# Fitting a minibinder to a β-sheet face of pseutarin-C

An exposed β-sheet poses an awkward chemical problem: a binder must cover its nonpolar side chains without stranding the polar groups among them away from water. Here the sheet belongs to the plastocyanin-like domain of the non-catalytic subunit of pseutarin-C, a prothrombin activator from the venom of Pseudonaja textilis.

Target sequence: SQKFFNREYVLMFSVFDESKNWYRKPSLQYTINGFANGTLPDVQACAYDHISWHLIGMSSSPEIFSVHFNGQTLEQNHYKVSTINLVGGASVTADMSVSRTGKWLISSLVAKHLQAGMYGYLNIK

The starting design is a helical minibinder of 66 residues: EISAESLVTLAKQFRKYLSKHGGDFDALDEDDEELRELMRKMFGRENISFDEFKEMMRAMMRAMRN

Structure prediction before any mutation:
């Protein structure tokens, strides 16, 4: 059965090898939905929205994405959670009842992911 | 590169496409133009193999089943 929600989004946390073959240098890109370097367009919502988040991990190496929505609480199977851990190939749906307006960070709590620009913002109006 | 709103929309389009093929990922034809257009819209021309695409889409379909 499906919980009520009025917004639904997919966020795919990925590690891509962007190696430029002419130089033979490995280059890892940490992205959300293909966006690197903090360029993910803001995700839009309204106060009192109920959001269903489909969170996907994609990695060919042993990576854990520690997904965190700043200022918000996620709910999974009636349990409140602050962080969703994803390994490559994993998928999780988590619910959010939004109440606070503002621009809130979406990121991984793993420092190298944040420093590499794997983040975005939830903009609640 | 794809917004969170556009990605969920394309994932739903893929679900319909997959349903037309009996829900069988192994029956998908890599050379089908409708499928290639979905891949292009979701992932652009980045270096994602067809096997990686299918694995990603399996994960998305599992998440969206609820």
């Amino acid at each position: 059965s499906q919980k009520f929600f009025n917004r639904e989004y997919v966020l795919m946390f990925s590690v891509f090898d962007e190696s430029k073959n002419w130089y033979r240098k490995p280059s890892l890109q940490y992205t959300i939905n293909g966006f690197a370097n903090g360029t993910l367009p803001d995700v839009q919502a309204c106060a009192y929205d109920h959001i269903s988040w489909h969170l996907i991990g994609m990695s060919s190496s042993p990576e854990i994405f520690s997904v965190h929505f700043n200022g918000q609480t996620l709910e999974q199977n009636h349990y409140k959670v602050s962080t969703i851990n994803l390994v490559g190939g994993a998928s999780v749906t988590a619910d959010m009842s939004v109440s606070r307006t503002g621009k809130w960070l979406i990121s991984s709590l793993v420092a190298k992911h944040l420093q590499a620009g794997m983040y975005g913002y939830l903009n609640i109006k | 590169e794809i917004s969170a709103e556009s990605l969920v929309t394309l994932a739903k389009q893929f679900r319909k496409y997959l349903s037309k093929h009996g829900g069988d990922f192994d029956a998908l034809d890599e050379d089908d133009e409708e499928l290639r257009e979905l891949m292009r819209k979701m992932f652009g021309r980045e270096n994602i193999s067809f096997d990686e695409f299918k694995e990603m889409m399996r994960a998305m379909m599992r998440a969206m089943r609820n």

All structures and outcomes here are computed, not measured, with each mutation's effect inferred from a prediction of the interface. Mutations are always in the binder. Each candidate is built on and compared with the reference, the best design so far.

1. Ser3Leu+Glu5Ile+Glu46Tyr lowers predicted affinity relative to the starting design. In the binder, Tyr46 reaches the target's Met12, Phe16 and Met58 and forms new hydrogen bonds, while Leu3 meets target Phe35. However, position 5 largely lets go of target Tyr9, and binder Ile2 loses its backbone hydrogen bonds to target Asn33. These losses may outweigh the gains, and the reference stays.

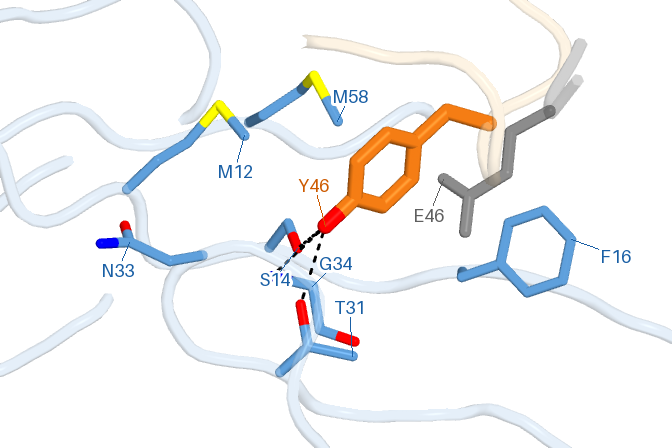
Glu46Tyr near target Met12, Phe16 and Met58, with the old binder laid onto the new pose, the old side chain gray, the new one orange and target residues blue. Throughout, dashed lines are the polar contacts of just the one model drawn; the discussion ignores those that don't recur across predictions.

2. The Ala4Val+Val8Asn+Met60Trp variant is expected to bind far worse. The original residues rest against target Glu8, Tyr9, Val10 and Ile56, whereas the variant cannot be placed reliably. Crowding or the loss of a nonpolar side chain could be responsible, but no single mutation can be blamed.

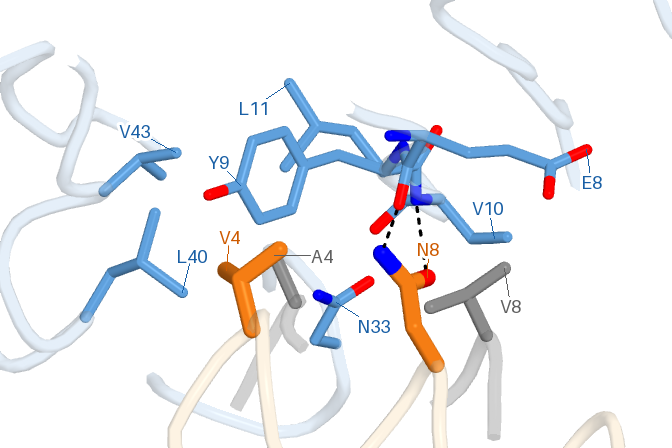
Ala4Val and Val8Asn beside target Glu8, Tyr9 and Val10.

3. Bearing Ala59His, the binder is predicted to bind much less strongly. Its Ala59, in helix 3, makes a backbone hydrogen bond to target Ser91; with histidine, no dependable binding geometry emerges. The rigid, polar ring may fit this spot poorly.

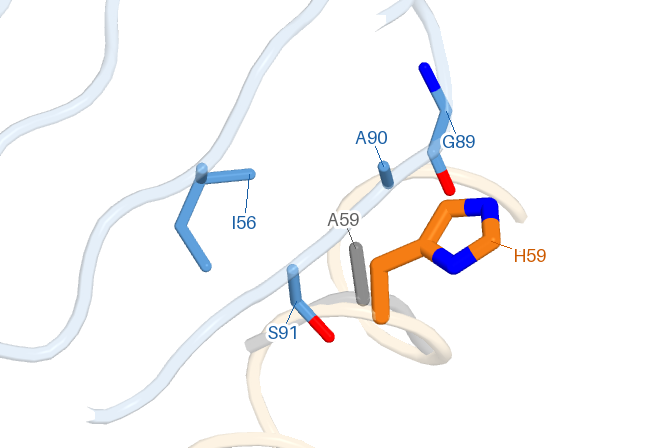
Ala59His beside target Ile56, Gly89, Ala90 and Ser91.

4. With Met60Ala, computed affinity falls far below the reference. The methionine lies against target Ile56, and trimming it to a methyl group leaves the binder's placement uncertain. Helix 3 seems to need nonpolar bulk here to reach the sheet.

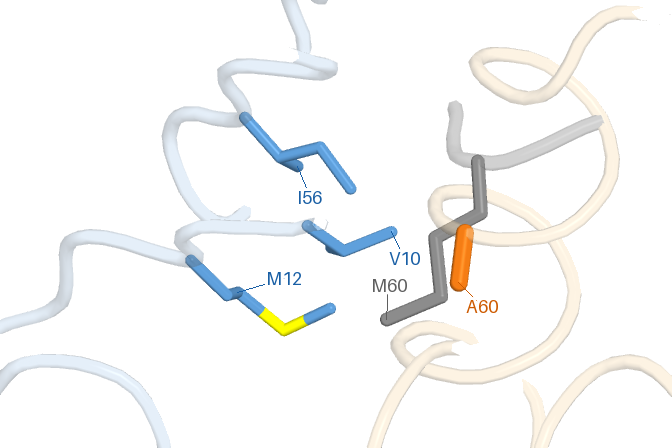
Met60Ala opposite target Val10, Met12 and Ile56.

5. The Ile2Pro+Leu7Met+Arg62Glu variant is predicted to bind about equally well. Proline, which has no amide hydrogen, gives up the backbone bonds to target Asn33, and binder position 62 loses its bond to target Gly89. The new methionine adds contact with Asn33, and binder Ala4 gains a backbone bond to target Val10. The changes may cancel, and none is kept.

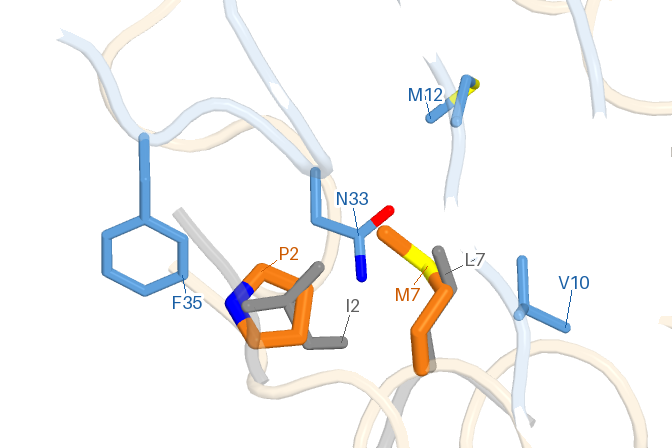
Leu7Met and Ile2Pro near target Val10, Asn33 and Phe35.

6. Carrying Glu46Arg, the binder is modelled as binding more strongly. The loop glutamate only grazes target Phe16 and Gly34, while arginine lies against the ring and hydrogen-bonds to the glycine backbone. A long side chain tipped with hydrogen-bond donors apparently suits this mixed surface. This candidate becomes the reference.

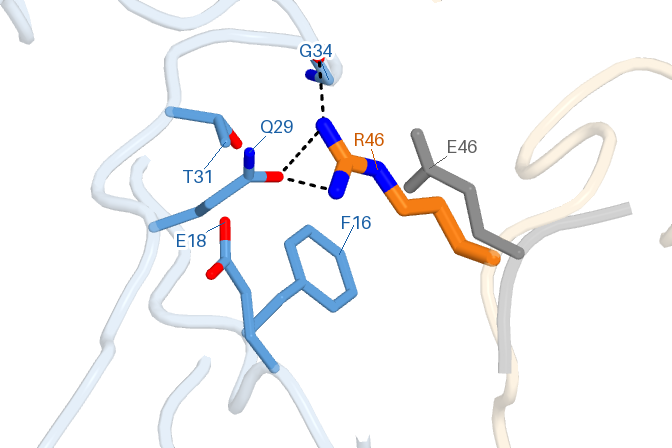
Glu46Arg among target Phe16, Glu18, Gln29 and Gly34.

7. Met56Glu sharply decreases predicted affinity. Glutamate still touches target Met12 and Met58, as the methionine does, but binder Phe43 and Arg46 each lose an interaction. The likely cost is holding a charge against nonpolar side chains: touching the same residues does not mean suiting them.

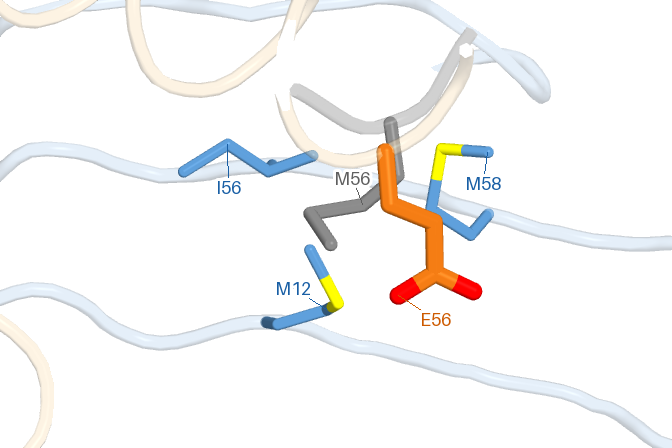
Met56Glu facing target Met12, Ile56 and Met58.

8. The Phe43Ile variant is expected to bind worse. The ring in helix 2 reaches target Met12, but the shorter, branched isoleucine finds no lasting partner. Binder Arg46 also loses its hold on target Phe16 and Gly34, which suggests that the ring helps position the neighbouring loop.

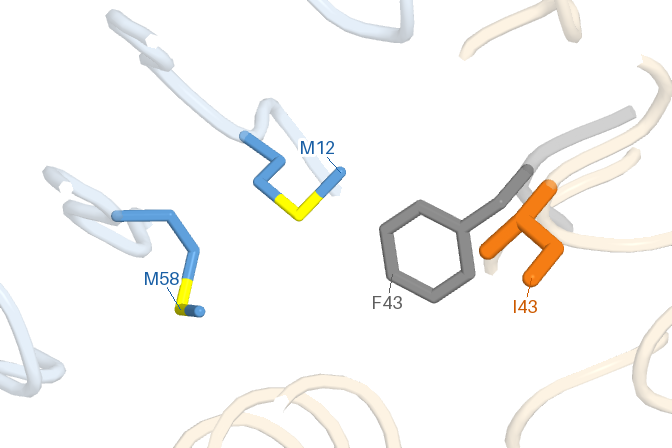
Phe43Ile near target Met12 and Met58.

9. With Glu1Pro, the binder is predicted to bind slightly more strongly. Both residues rest on target Gly34 and Phe35, so the contacts do not explain the small gain. Proline joins Arg46 in the reference.

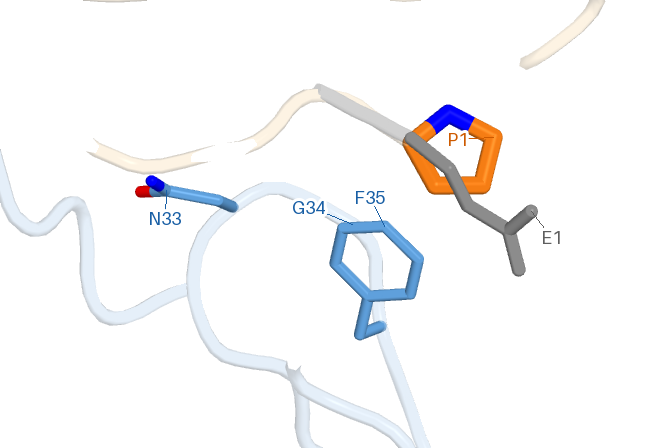
Glu1Pro beside target Asn33, Gly34 and Phe35.

10. For Leu7Met+Ala59Leu+Asn66Gln, computed affinity drops below the reference. Each new side chain adds contact: methionine with target Asn33, leucine with target Ile56, Gly89 and Ala90, and glutamine with target Thr93. These additions do not account for the decline, and the set is discarded.

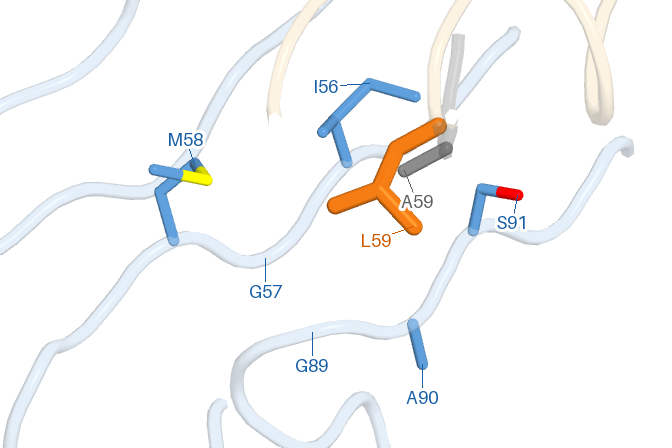
Ala59Leu near target Ile56, Gly89, Ala90 and Ser91.

11. The Lys12Arg+Ile48Val+Ala59Leu variant is predicted to bind better. Binder Arg12 preserves the salt bridge to target Glu8, and Val48 just brushes target Phe16. The leucine keeps the backbone bond to target Ser91 while covering target Ile56, Gly89 and Ala90. That extra nonpolar contact is a plausible cause, though it is not tested alone. All three mutations enter the reference.

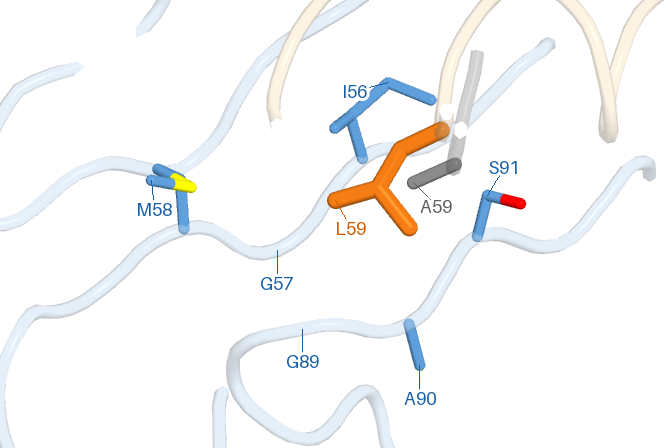
Ala59Leu with target Ile56 to Met58 and Gly89 to Ser91.

12. Bearing Met60Ile, the binder has essentially unchanged predicted binding strength. Either side chain spans target Val10 and Ile56. Set beside the alanine result, this suggests that sufficient hydrophobic bulk matters more than exact shape. The reference keeps methionine.

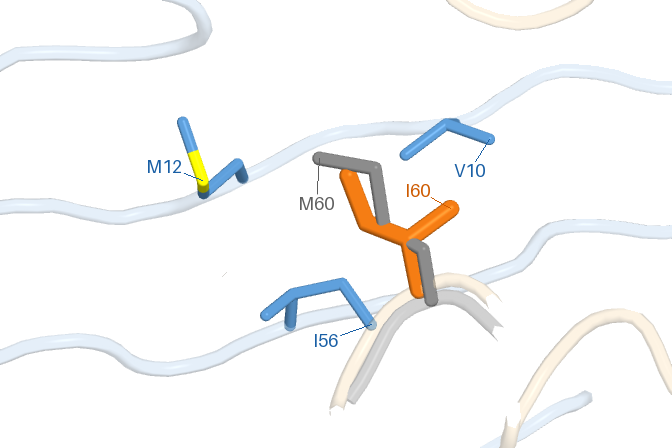
Met60Ile opposite target Val10, Met12 and Ile56.

13. Asn66Gln roughly matches the reference in computed affinity. The terminal asparagine has no stable partner, whereas glutamine touches target Thr93 and makes a backbone hydrogen bond to target Gln2. Contacts at a mobile chain end may be worth little, and the mutation is left out.

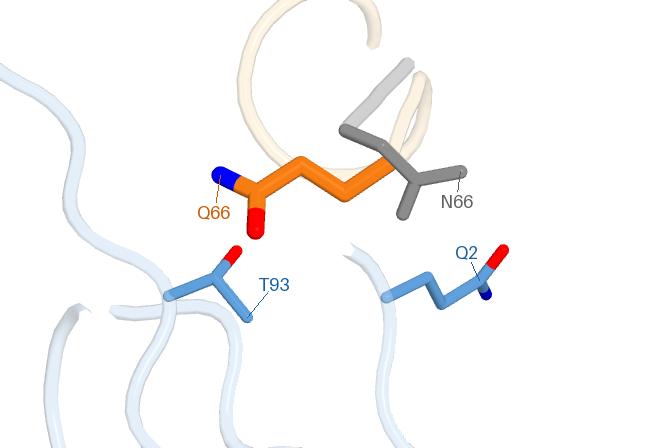
Asn66Gln near target Gln2 and Thr93.

14. The Arg46Leu variant is expected to bind far worse. In the current reference, the arginine forms a salt bridge with target Glu18 and hydrogen bonds with target Gln29 and the Gly34 backbone. Leucine still lies against target Phe16 and Gly34 but supplies none of these polar links, which probably carry much of the arginine's value.

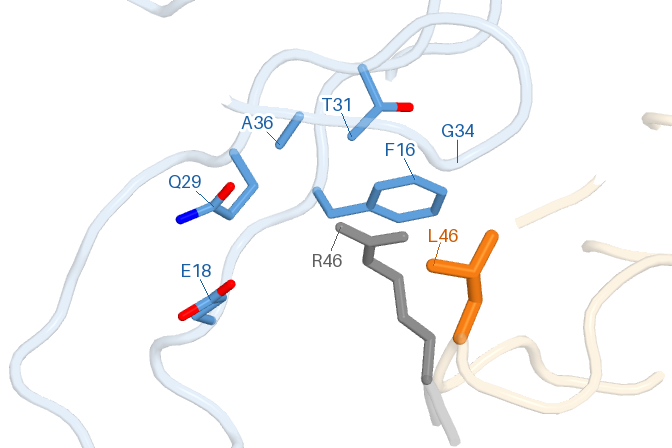
Arg46Leu among target Phe16, Glu18, Gln29 and Gly34.

15. With Leu7Met alone, the binder is modelled as binding much less strongly. Methionine retains contact with target Val10 and adds target Asn33, but binder Met60 comes off Val10 and binder Met42 off target Met12. The longer chain may disturb nearby packing. Its cost seems to depend on context, since candidate 5 includes it without a net loss.

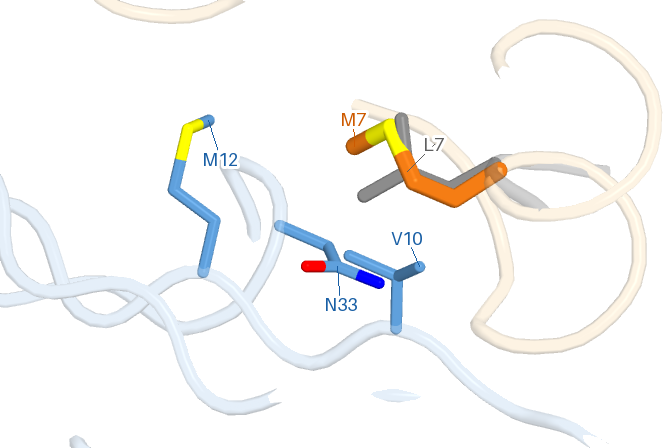
Leu7Met beside target Val10, Met12 and Asn33.

16. Asn66His leaves predicted affinity about level with the reference. Histidine gives the otherwise unengaged terminus a contact with target Phe5, while binder Met42 slips off target Met12. As with glutamine, a new contact here brings no evident benefit, so asparagine stays.

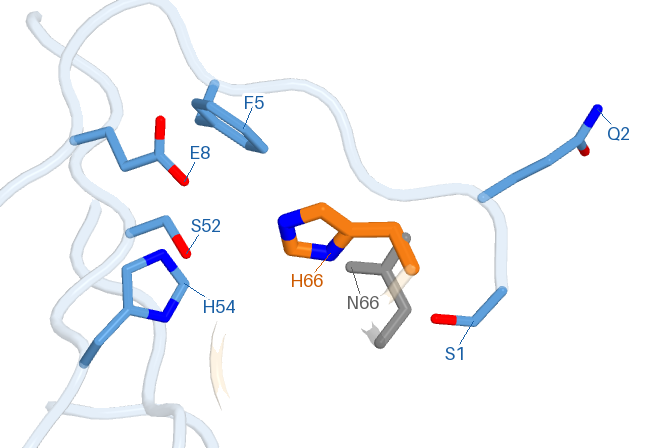
Asn66His near target Gln2, Phe5 and His54.

17. The Asp51Ala+Glu55Lys+Asn66Gln variant is predicted to bind worse. None of the original residues engages the target consistently, and of the replacements only lysine does, at target Met58. Binder Arg46 loses its hydrogen bond to target Gln29 and its packing against target Gly34, so the cost may be indirect.

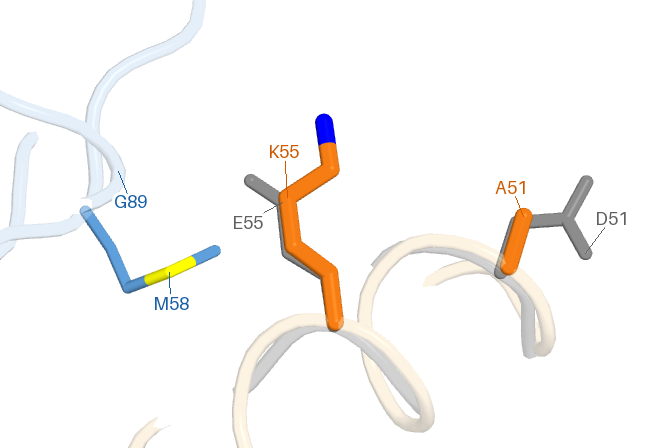
Glu55Lys and Asp51Ala with target Met58 and Gly89.

18. Carrying Ser3Leu+Glu52Thr+Met64Asn, the binder is expected to bind much less strongly. Leucine finds target Pro41, but the shorter threonine and asparagine largely withdraw from target Met58 and His54, respectively. Loosening both ends of helix 3 could explain the drop, although the mutations are not separated.

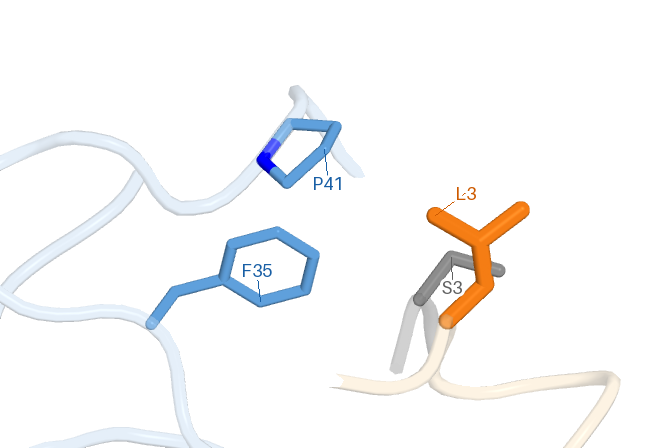
Ser3Leu near target Phe35 and Pro41.

19. Met56Phe decreases computed affinity relative to the reference. The ring keeps the contacts with target Met12 and Met58 and adds target Ile56, but binder Ala4, Met42 and Arg46 each lose some packing. Flexible methionine may settle into this patch more easily than a bulky ring.

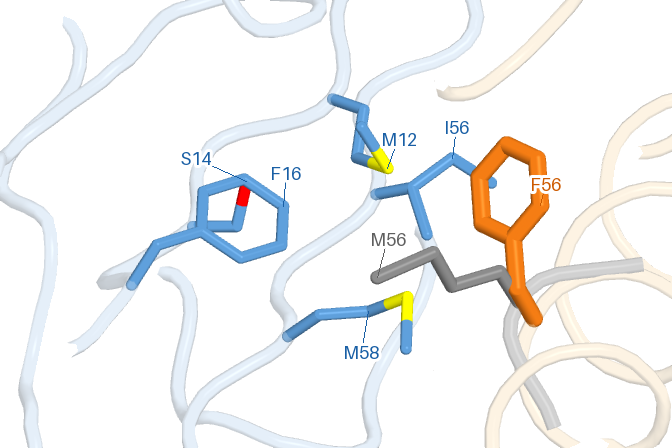
Met56Phe facing target Met12, Ile56 and Met58.

The best design is candidate 11, which carries Glu1Pro+Lys12Arg+Glu46Arg+Ile48Val+Ala59Leu. Its interface is modelled with confidence, and it is predicted to bind far better than the starting design.

Final sequence: PISAESLVTLARQFRKYLSKHGGDFDALDEDDEELRELMRKMFGRRNVSFDEFKEMMRLMMRAMRN

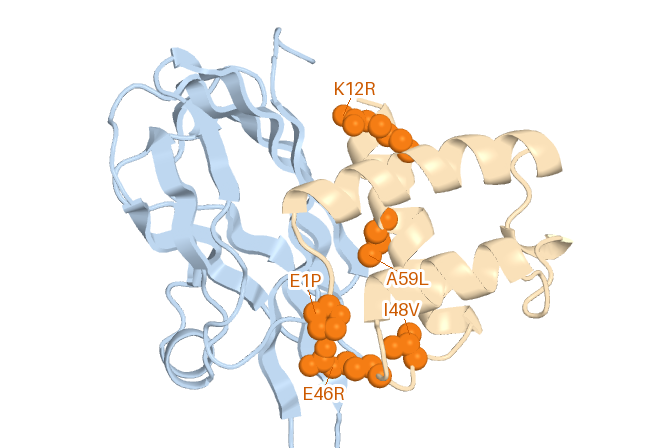
The final complex, with the target pale blue, the binder pale orange and the side chains that differ from the start as orange spheres.

Against this target, the predictions favor a nonpolar cover over the target's Val10, Met12, Ile56 and Met58. On the binder, that means leucine at 7, phenylalanine at 43, methionine at 56 and a sizeable hydrophobe such as methionine or isoleucine at 60. Binder Leu59, and Met64 against target His54, also appear useful, though the evidence comes from combined mutations.

Around this core, they favor arginine at binder position 46, where it can both lie on target Phe16 and bond to target Glu18, Gln29 and Gly34. Proline at position 1 helps slightly. The best design also keeps a positive residue at 12 opposite target Glu8, and backbone bonds from position 2 to target Asn33.

The predictions argue against glutamate or phenylalanine at binder position 56, histidine at 59, alanine at 60, isoleucine at 43, leucine at 46 and methionine at 7. They show little return at position 66, and added contacts elsewhere tend not to pay when they displace existing ones.